# Substitutions in a minibinder against a bacterial ABM domain-containing protein

Target sequence: MSTAAERKEQSEMTNFVLINPFEVPDEVGDDRFLEGWGRAADYMRSQRGFVGSRLHRAVSPDPRFRFVNVAEWASPQDFRAAVTSPEFRAMAAGTPPNHPALYEVVRVV

Starting minibinder sequence: MSRLTPTERFFALLLELIADVEDEEALEEAMEEIFRFAREQGSPALEKEARRAHQNMKNLLRLMFEEQ

Structure prediction before any mutation:
Amino acid sequence: MSTAAERKEQSEMTNFVLINPFEVPDEVGDDRFLEGWGRAADYMRSQRGFVGSRLHRAVSPDPRFRFVNVAEWASPQDFRAAVTSPEFRAMAAGTPPNHPALYEVVRVV
Amino acid sequence: MSRLTPTERFFALLLELIADVEDEEALEEAMEEIFRFAREQGSPALEKEARRAHQNMKNLLRLMFEEQ
């Protein structure tokens, strides 16, 4: 417990999580989506305040959201700066329908 | 003219117009011009791309409009 609690406390620095579910049509294959996501990830990796990202594929049948991205950011300001750039806007405009929002951690178990 | 296809022109225009959008009013003005271009091309595919881009940008910029 103390070791897990200590790691939990250390990881609870005030990080913000972007959660972005993607509505990817069936006719768009996984490889095509992953290529586009990879370009966006390459851009984000170099941005101030970006901590890391995990892209999730749905394992439930008939998902509305075939992919969900979960990315950690050091602050909302860093995230907003990254997404206001023309480079990112170009990528976002061409992405399958998506619903990004920022969250903060309020409970850890 | 023959150097850029209608699709290439569409995306070039889209990128140009959304580069400096800072609020919802500016987004709607930019997208009105993009939809006009798509309709002038007679392209249902470009209209679909415009609708997708519009919704994606609205979702993204909502995060930028929120007051803390």
């Amino acid at each position: 417990m103390s070791t897990a609690a200590e790691r939990k406390e250390q990881s609870e620095m005030t990080n913000f999580v972007l959660i972005n579910p993607f509505e990817v049509p069936d006719e768009v294959g996984d490889d095509r989506f992953l290529e586009g996501w990879g370009r966006a990830a390459d851009y984000m990796r170099s941005q101030r305040g970006f901590v890391g990202s995990r892209l999730h594929r749905a394992v439930s049948p008939d998902p509305r959201f075939r992919f969900v991205n979960v990315a950690e950011w050091a602050s909302p300001q860093d995230f907003r700066a990254a997404v206001t750039s023309p480079e990112f806007r170009a990528m976002a405009a061409g992405t399958p329908p998506n619903h990004p929002a920022l969250y903060e951690v309020v409970r850890v178990v | 003219m023959s150097r850029l296809t209608p699709t290439e022109r569409f995306f070039a225009l889209l990128l140009e117009l959304i580069a400096d959008v800072e609020d919802e009013e500016a987004l709607e003005e930019a997208m009105e011009e993009i939809f006009r271009f798509a309709r002038e091309q007679g392209s249902p595919a470009l209209e679909k791309e415009a609708r997708r881009a519009h919704q994606n940008m609205k979702n993204l910029l909502r995060l930028m409009f929120e007051e803390q």

The target was a bacterial ABM domain-containing protein, and the binder had 68 residues. All structures and changes in binding described here were computed, and none was measured.

The site comprised a helical stretch of the target from Phe79 to Gly94, the proline-rich loop from Thr95 to Pro100, and the start of the following strand. In the starting model, binder helix 1 and the loop after it lay along target Pro86, Arg89, Ala90 and Ala93. Binder helix 3 ran from the proline-rich loop across to target Phe79, Val83 and Phe88.

## Trial 1: Met64Glu

Once Met64Glu was in the sequence, predicted affinity was about the same. Binder Met64, in helix 3, had rested against target Thr84. The glutamate kept that contact, reached Val83 and formed a salt bridge with target Arg89, while binder Met57 lost contact with target Ala93. The gains and the loss may have offset each other, and the substitution was not kept.

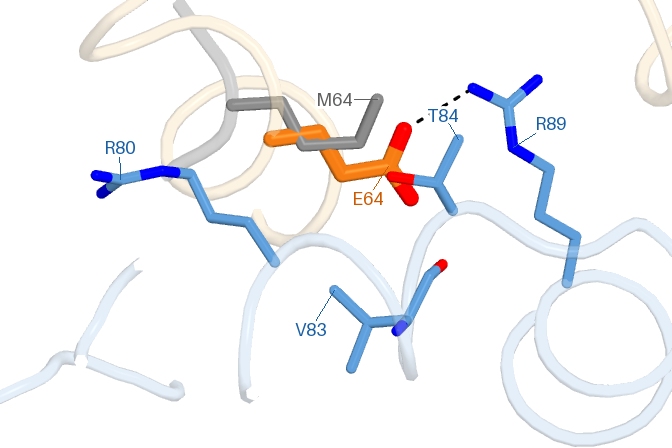
Met64Glu beside target Val83, Thr84 and Arg89, with the old side chain gray, the new one orange and target residues blue. Throughout, dashed lines are the polar contacts of just the one model drawn; a bond that most other predictions lack is treated as absent in the text.

## Trial 2: Asn56Asp

Relative to the best design so far, still the starting sequence, Asn56Asp was predicted to disfavor complex formation. Binder Asn56, in helix 3, had hydrogen-bonded to the backbone of target Ala92 and Thr95, whereas the variant could not be placed reliably. Aspartate has nearly the same shape but lacks the amide hydrogen-bond donor, so its charge probably suited the backbone carbonyls poorly. Asn56 was retained.

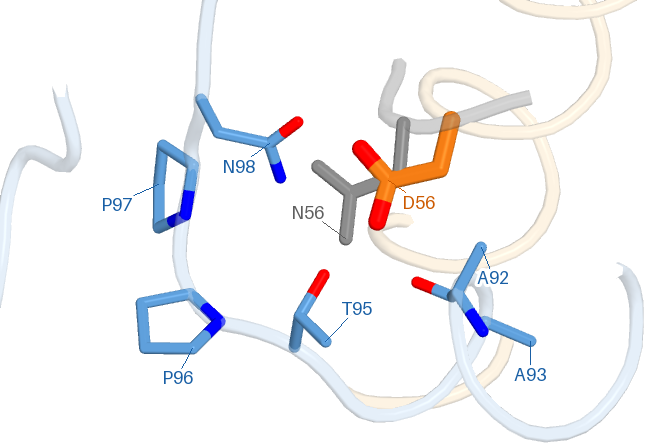
Asn56Asp with target Ala92, Thr95 and Asn98.

## Trial 3: Leu60Glu

Leu60Glu undermined the modelled interaction. Binder Leu60, one helical turn beyond Asn56, had sat against target Val83 and Phe88, and no dependable binding arrangement emerged with glutamate. Burying a carboxylate against these nonpolar side chains was probably costly, and leucine stayed.

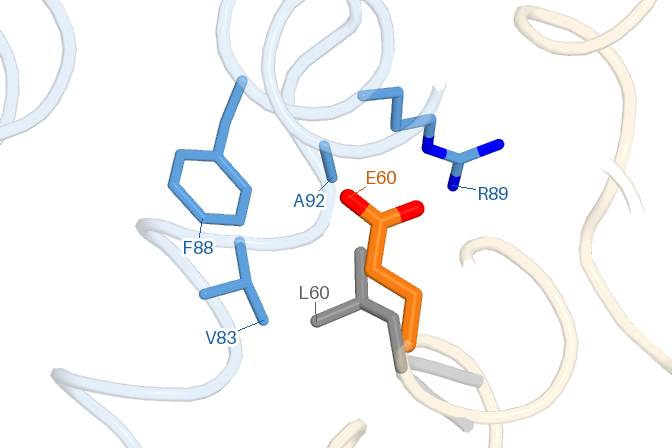
Leu60Glu, laid onto the earlier design's pose, with target Val83, Phe88 and Arg89.

## Trial 4: Leu63Asp

When Leu63Asp was introduced, predicted binding weakened. Binder Leu63, late in helix 3, had contacted target Phe79, Pro100 and Ala101 and shared a backbone hydrogen bond with Arg80. The variant's position on the target was uncertain. A short, charged side chain was presumably a poor match for this hydrophobic patch, and it was discarded.

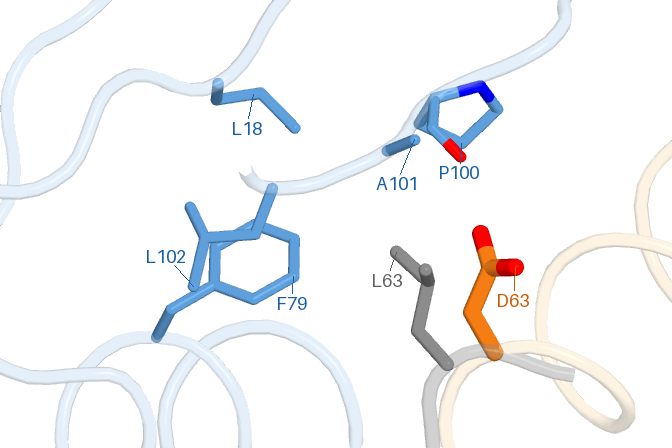
Leu63Asp with target Phe79, Pro100 and Ala101.

## Trial 5: Leu15Gln

Edited by Leu15Gln, the binder was expected to hold the target about as strongly as before. Glutamine met target Ala90 from helix 1 just as leucine had, and binder Leu60 gained a contact with target Arg89. The position apparently did not require a hydrophobic side chain, but the substitution was not adopted.

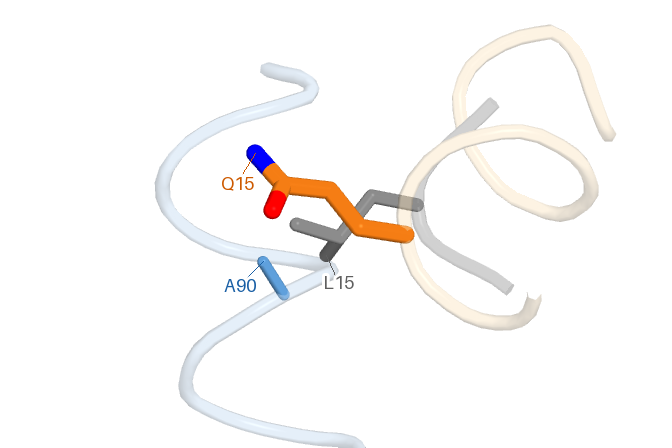
Leu15Gln beside target Ala90.

## Trial 6: Leu15Ala

For Leu15Ala, the computed verdict on binding was favorable. Alanine only grazed target Ala90, which leucine had contacted directly, but binder Met64 gained contacts with target Val83 and Arg89. Since the similarly sized glutamine had made little difference, removing bulk may have let the binder settle more closely elsewhere. This variant became the best design so far.

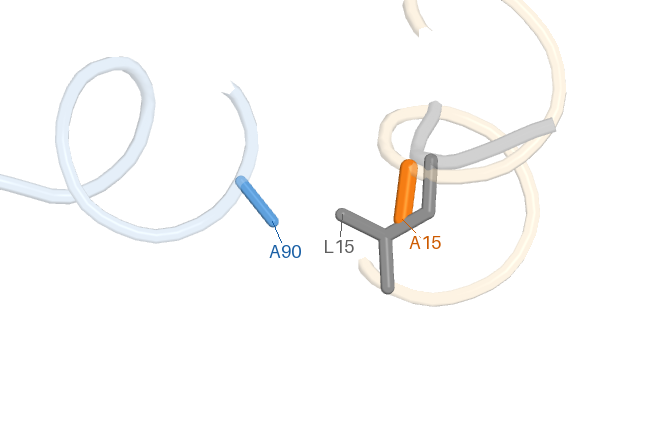
Leu15Ala beside target Ala90.

## Trial 7: Thr7Glu, Val21Ile, Arg52Trp and Ala53Gly

With Thr7Glu, Val21Ile, Arg52Trp and Ala53Gly in the sequence, predicted affinity was higher. Binder position 7, in helix 1, had no persistent target contact before or after. In the following loop, Ile21 preserved the backbone hydrogen bond that valine had made with target Arg89.

In helix 3, binder Arg52 had hydrogen-bonded to the backbone of target Gly94 and Thr95 and lain along Thr95, Pro96 and Pro97. Tryptophan gave up those bonds, kept the other contacts and reached target Pro25. Gly53 largely withdrew from target Ala93, and binder Asn56 gained a hydrogen bond to target Thr95. Aromatic rings stack well on prolines, making tryptophan a plausible contributor, but no single substitution could be credited. All four were carried forward.

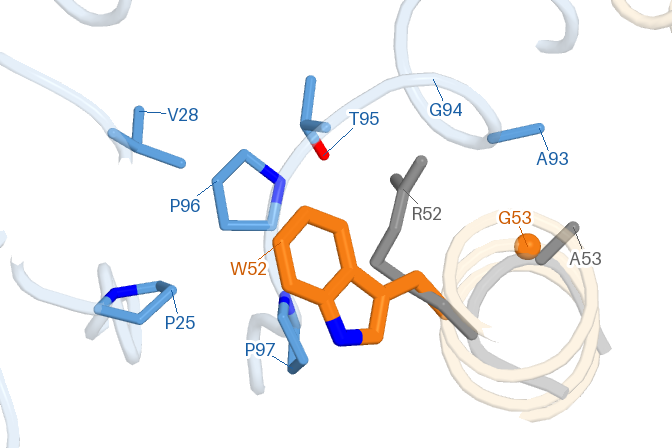
Arg52Trp and Ala53Gly with target Pro25, Ala93, Pro96 and Pro97.

## Trial 8: Met64Arg

Compared with the best design so far, Met64Arg appeared in the model to strongly disfavor complex formation. Binder Met64 had by then been contacting target Val83, Thr84 and Arg89. Arginine held no lasting contact, and binder Asn56 lost its new hydrogen bond to target Thr95. Because glutamate had been tolerated in an earlier design, repulsion from target Arg89 was a likely cause. Methionine was kept.

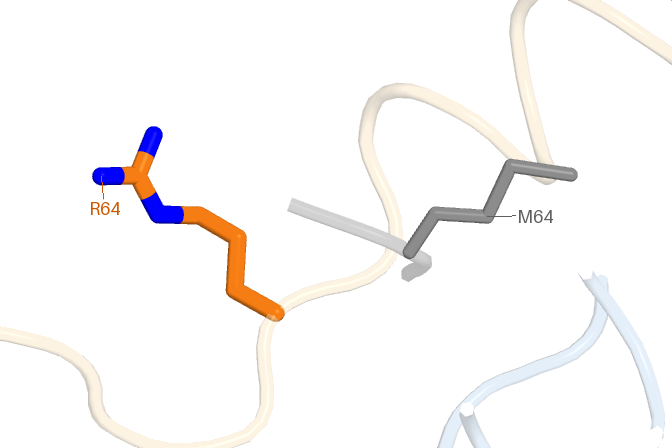
Met64Arg, with the old binder laid onto the new pose and no target residue close enough to be drawn.

## Trial 9: Ala19Gly

Ala19Gly severely undermined the predicted interaction. Binder Ala19, near the end of helix 1, had fitted against target Pro86, whereas glycine only brushed Pro86 and Arg89. Losing the methyl group probably removed a close fit and made the helix more flexible. The substitution was dropped.

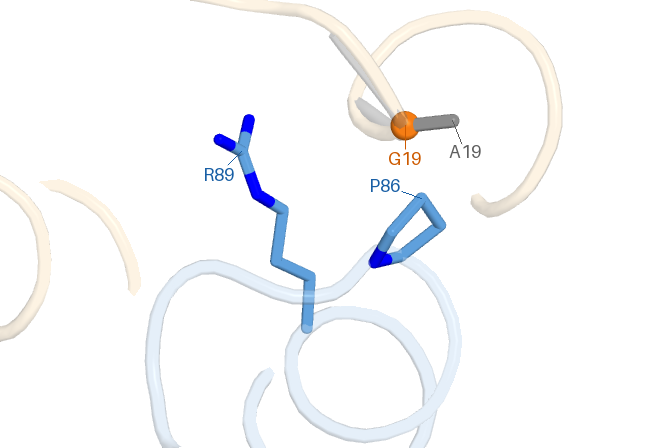
Ala19Gly beside target Pro86 and Arg89.

## Trial 10: Ile21Ala

Introducing Ile21Ala weakened modelled binding by a large margin. The backbone hydrogen bond between binder Ile21 and target Arg89 gave way to a marginal contact, and binder Met64 lost target Val83. Valine and isoleucine had both supported this bond, suggesting that a branched side chain held the loop backbone in position. Isoleucine remained.

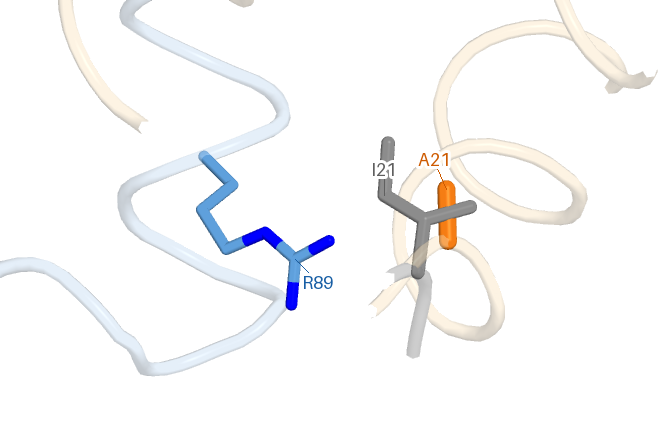
Ile21Ala beside target Arg89.

## Trial 11: Ala19Pro

With Ala19Pro, the binder was expected to bind much less strongly. Alanine had met target Pro86, but the proline variant yielded no trustworthy complex. Proline lacks the backbone NH needed within a helix and may have distorted the end of helix 1. Like glycine, it is a poor helix former, and it was not kept.

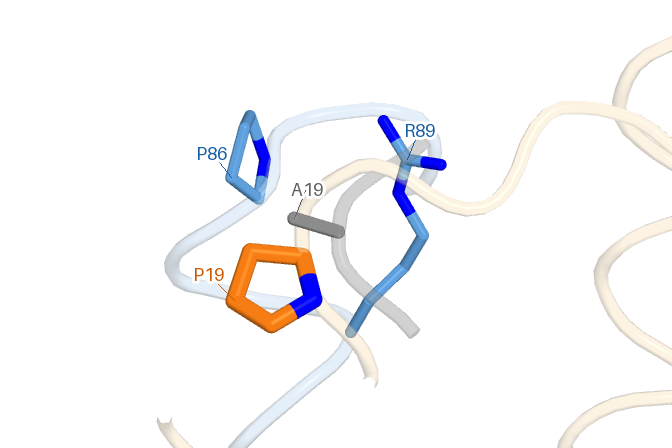
Ala19Pro beside target Pro86 and Arg89.

## Trial 12: Asn59Leu

The predicted verdict on Asn59Leu was strongly unfavorable. Binder Asn59, in helix 3, had hydrogen-bonded to the backbone of target Asn98. Leucine, whose side chain cannot make such a bond, only skimmed Asn98 and His99, and binder Asn56 also lost its bond to the Asn98 backbone. The two asparagines appeared to secure the target loop together, and Asn59 was retained.

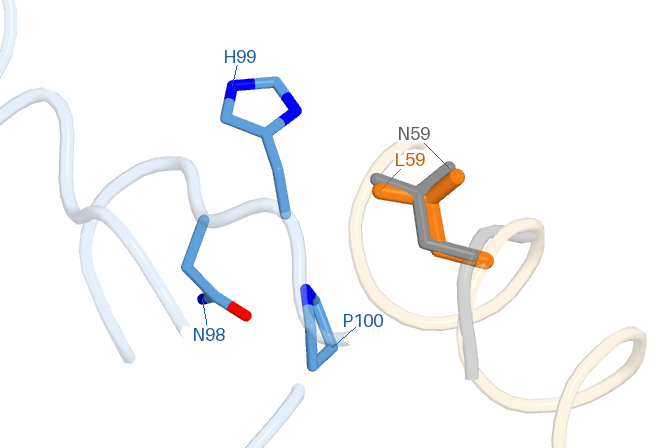
Asn59Leu with target Asn98, His99 and Pro100.

## Trial 13: Gln55Phe

Once Gln55Phe was in place, computed affinity rose. Binder Gln55, in helix 3, had made only glancing contact with target Glu23, Pro97 and His99. Phenylalanine lay against Pro97 and His99, whose rings probably offered a good surface for an aromatic side chain. This variant became the best design so far.

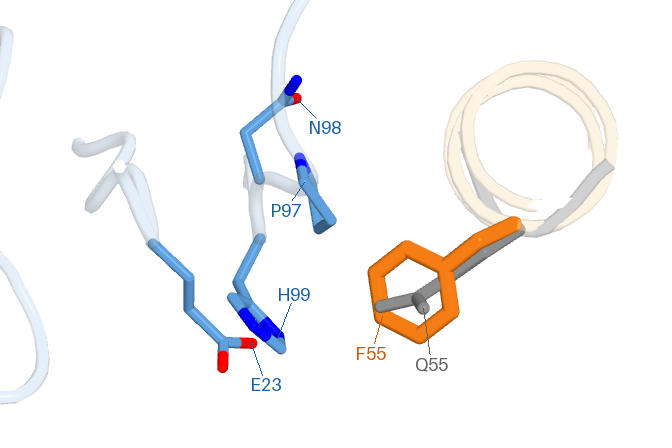
Gln55Phe with target Glu23, Pro97 and His99.

## Trial 14: Leu63Gln

Relative to that design, Leu63Gln was predicted to disfavor complex formation. Glutamine kept leucine's contacts with target Pro100 and Ala101 and added a hydrogen bond to the Pro100 backbone, but lost Phe79. The polar bond apparently did not repay the lost hydrophobic contact, in keeping with the aspartate result. Leucine stayed.

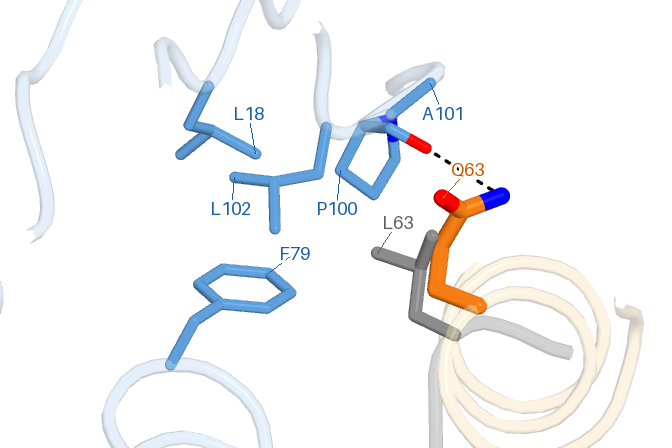
Leu63Gln with target Phe79, Pro100 and Ala101.

## Trial 15: Leu63Phe

Leu63Phe greatly undermined the computed interaction. Like leucine, phenylalanine contacted target Phe79, Pro100 and Ala101, and a backbone hydrogen bond to Arg80 reappeared. These contacts did not explain the loss, although the larger, rigid ring may have fitted the patch poorly. The substitution was discarded.

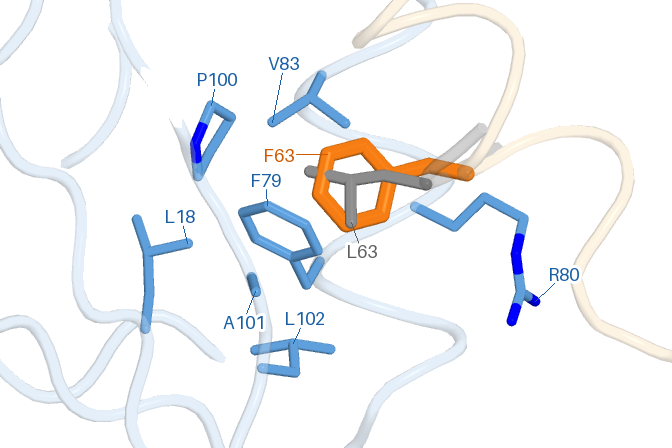
Leu63Phe with target Phe79, Arg80, Pro100 and Ala101.

## Trial 16: Trp52Tyr

When Trp52Tyr was introduced, predicted binding was much weaker. Binder Trp52 had spanned target Pro25, Pro96 and Pro97, and the tyrosine variant could not be positioned with confidence. Its smaller ring may have covered too little of the prolines, without supplying the backbone hydrogen bonds that arginine had once made. Tryptophan was kept.

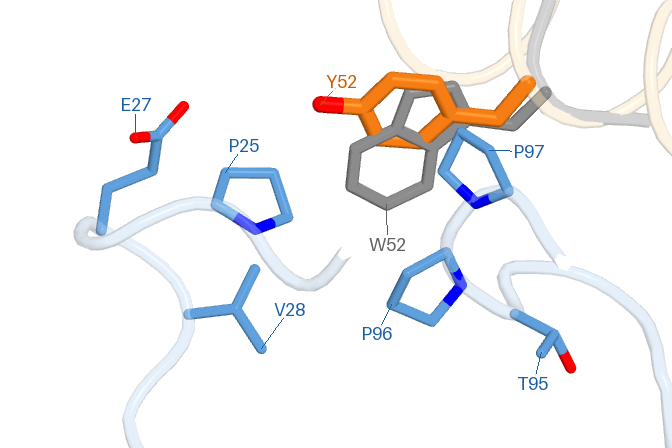
Trp52Tyr with target Pro25, Pro96 and Pro97.

## Trial 17: Ile18Val, Ala19Gly, Glu49Lys and Asn59Ala

Carrying Ile18Val, Ala19Gly, Glu49Lys and Asn59Ala, the binder was expected to bind less strongly. In helix 1, Val18 kept isoleucine's contact and backbone hydrogen bond with target Arg89. Gly19 retained a backbone bond to Arg89 that Ala19 had by then acquired, but lost Pro86. In helix 3, Glu49 had grazed target Gly94, whereas lysine brought a like charge near target Arg32. Ala59 lost the bond to the target Asn98 backbone and scarcely reached Pro100. Elsewhere, binder Glu7 gained a salt bridge with target Arg32, and binder Met64 lost target Val83.

The decline was consistent with the earlier trials at positions 19 and 59, but it was milder and could not be assigned to one substitution. None was carried forward.

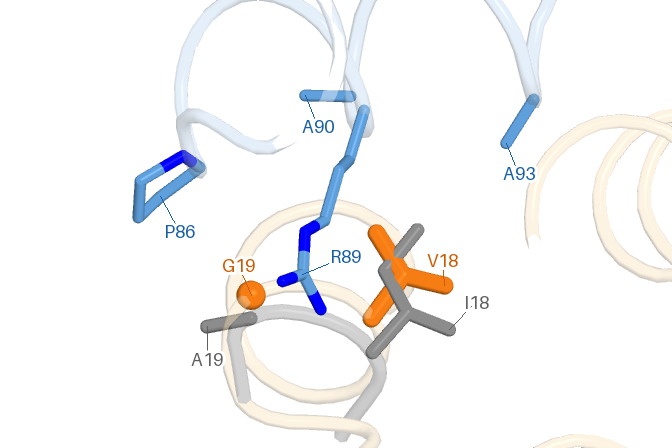
Ile18Val and Ala19Gly with target Pro86, Arg89, Ala90 and Ala93.

## Trial 18: Leu60Ile

For Leu60Ile, the modelled verdict was about neutral. Isoleucine exchanged leucine's contacts with target Val83 and Phe88 for Thr84 and Arg89. Binder Phe11 and Phe55 gained contacts with target Ala93 and Asn98, respectively, while binder Lys48 approached the like-charged target Arg32. Hydrogen bonds from binder Ala19 to target Arg89, and from binder Asn56 to target Thr95 and the Pro96 backbone, were lost. Given the glutamate result, nonpolar character seemed to matter more here than exact shape. Leucine was retained.

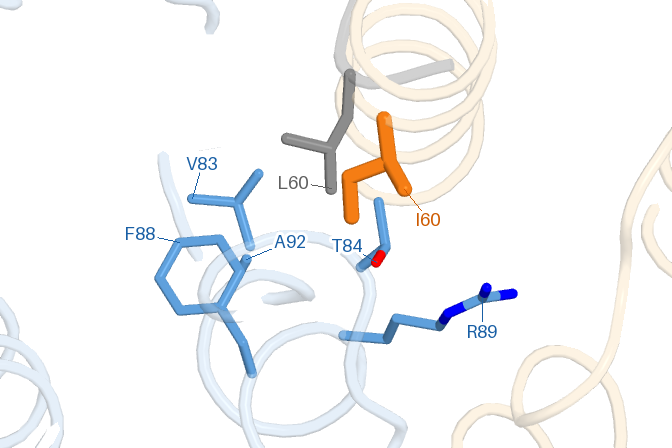
Leu60Ile with target Val83, Thr84, Phe88 and Arg89.

## Trial 19: Glu67Asp

With Glu67Asp in the sequence, predicted affinity was essentially unchanged. Binder Glu67, in the C-terminal tail, had only brushed target Arg80, and the shorter aspartate made no consistent contact. The position probably contributed little, and the substitution was not adopted.

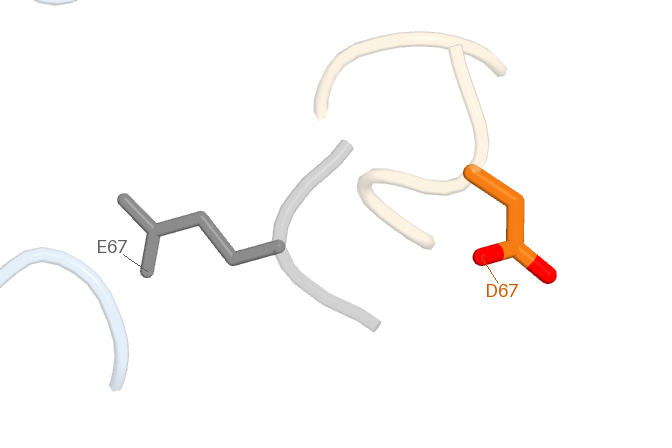
Glu67Asp, with the old binder laid onto the new pose and no target residue near enough to be drawn.

## The best design and what the target favors

The best design overall came from trial 13 and carried Thr7Glu, Leu15Ala, Val21Ile, Arg52Trp, Ala53Gly and Gln55Phe. Its interface was modelled with confidence, and its predicted binding was far better than that of the starting design.

Final minibinder sequence: MSRLTPEERFFALLAELIADIEDEEALEEAMEEIFRFAREQGSPALEKEARWGHFNMKNLLRLMFEEQ

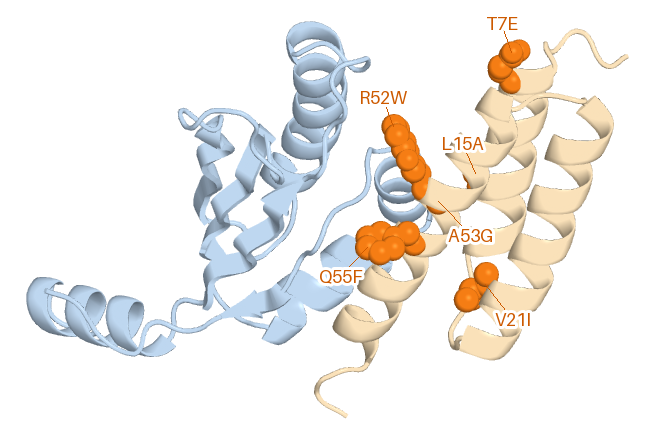
The final complex, with the target pale blue, the binder pale orange and the side chains that differ from the start shown as orange spheres.

Along binder helix 3, the predictions favored aromatic rings against the target's prolines: tryptophan at 52 over Pro25, Pro96 and Pro97, and phenylalanine at 55 against Pro97 and His99. They favored asparagines at 56 and 59, hydrogen-bonded to the target backbone between Ala92 and Asn98. The target's hydrophobic surface was best matched by leucine or isoleucine at 60 and by leucine at 63, with methionine at 64 beside Val83, Thr84 and Arg89.

Around binder helix 1, the predictions favored alanine at 15, facing target Ala90, and at 19, against target Pro86. Target Arg89 was held by backbone hydrogen bonds from binder positions 18, 19 and 21, the last apparently needing a branched side chain.

The models argued against negative charge at binder positions 56, 60 and 63, and against positive charge at 64 near target Arg89. They also disfavored glycine or proline at 19, alanine at 21, tyrosine at 52, leucine at 59, and glutamine or phenylalanine at 63.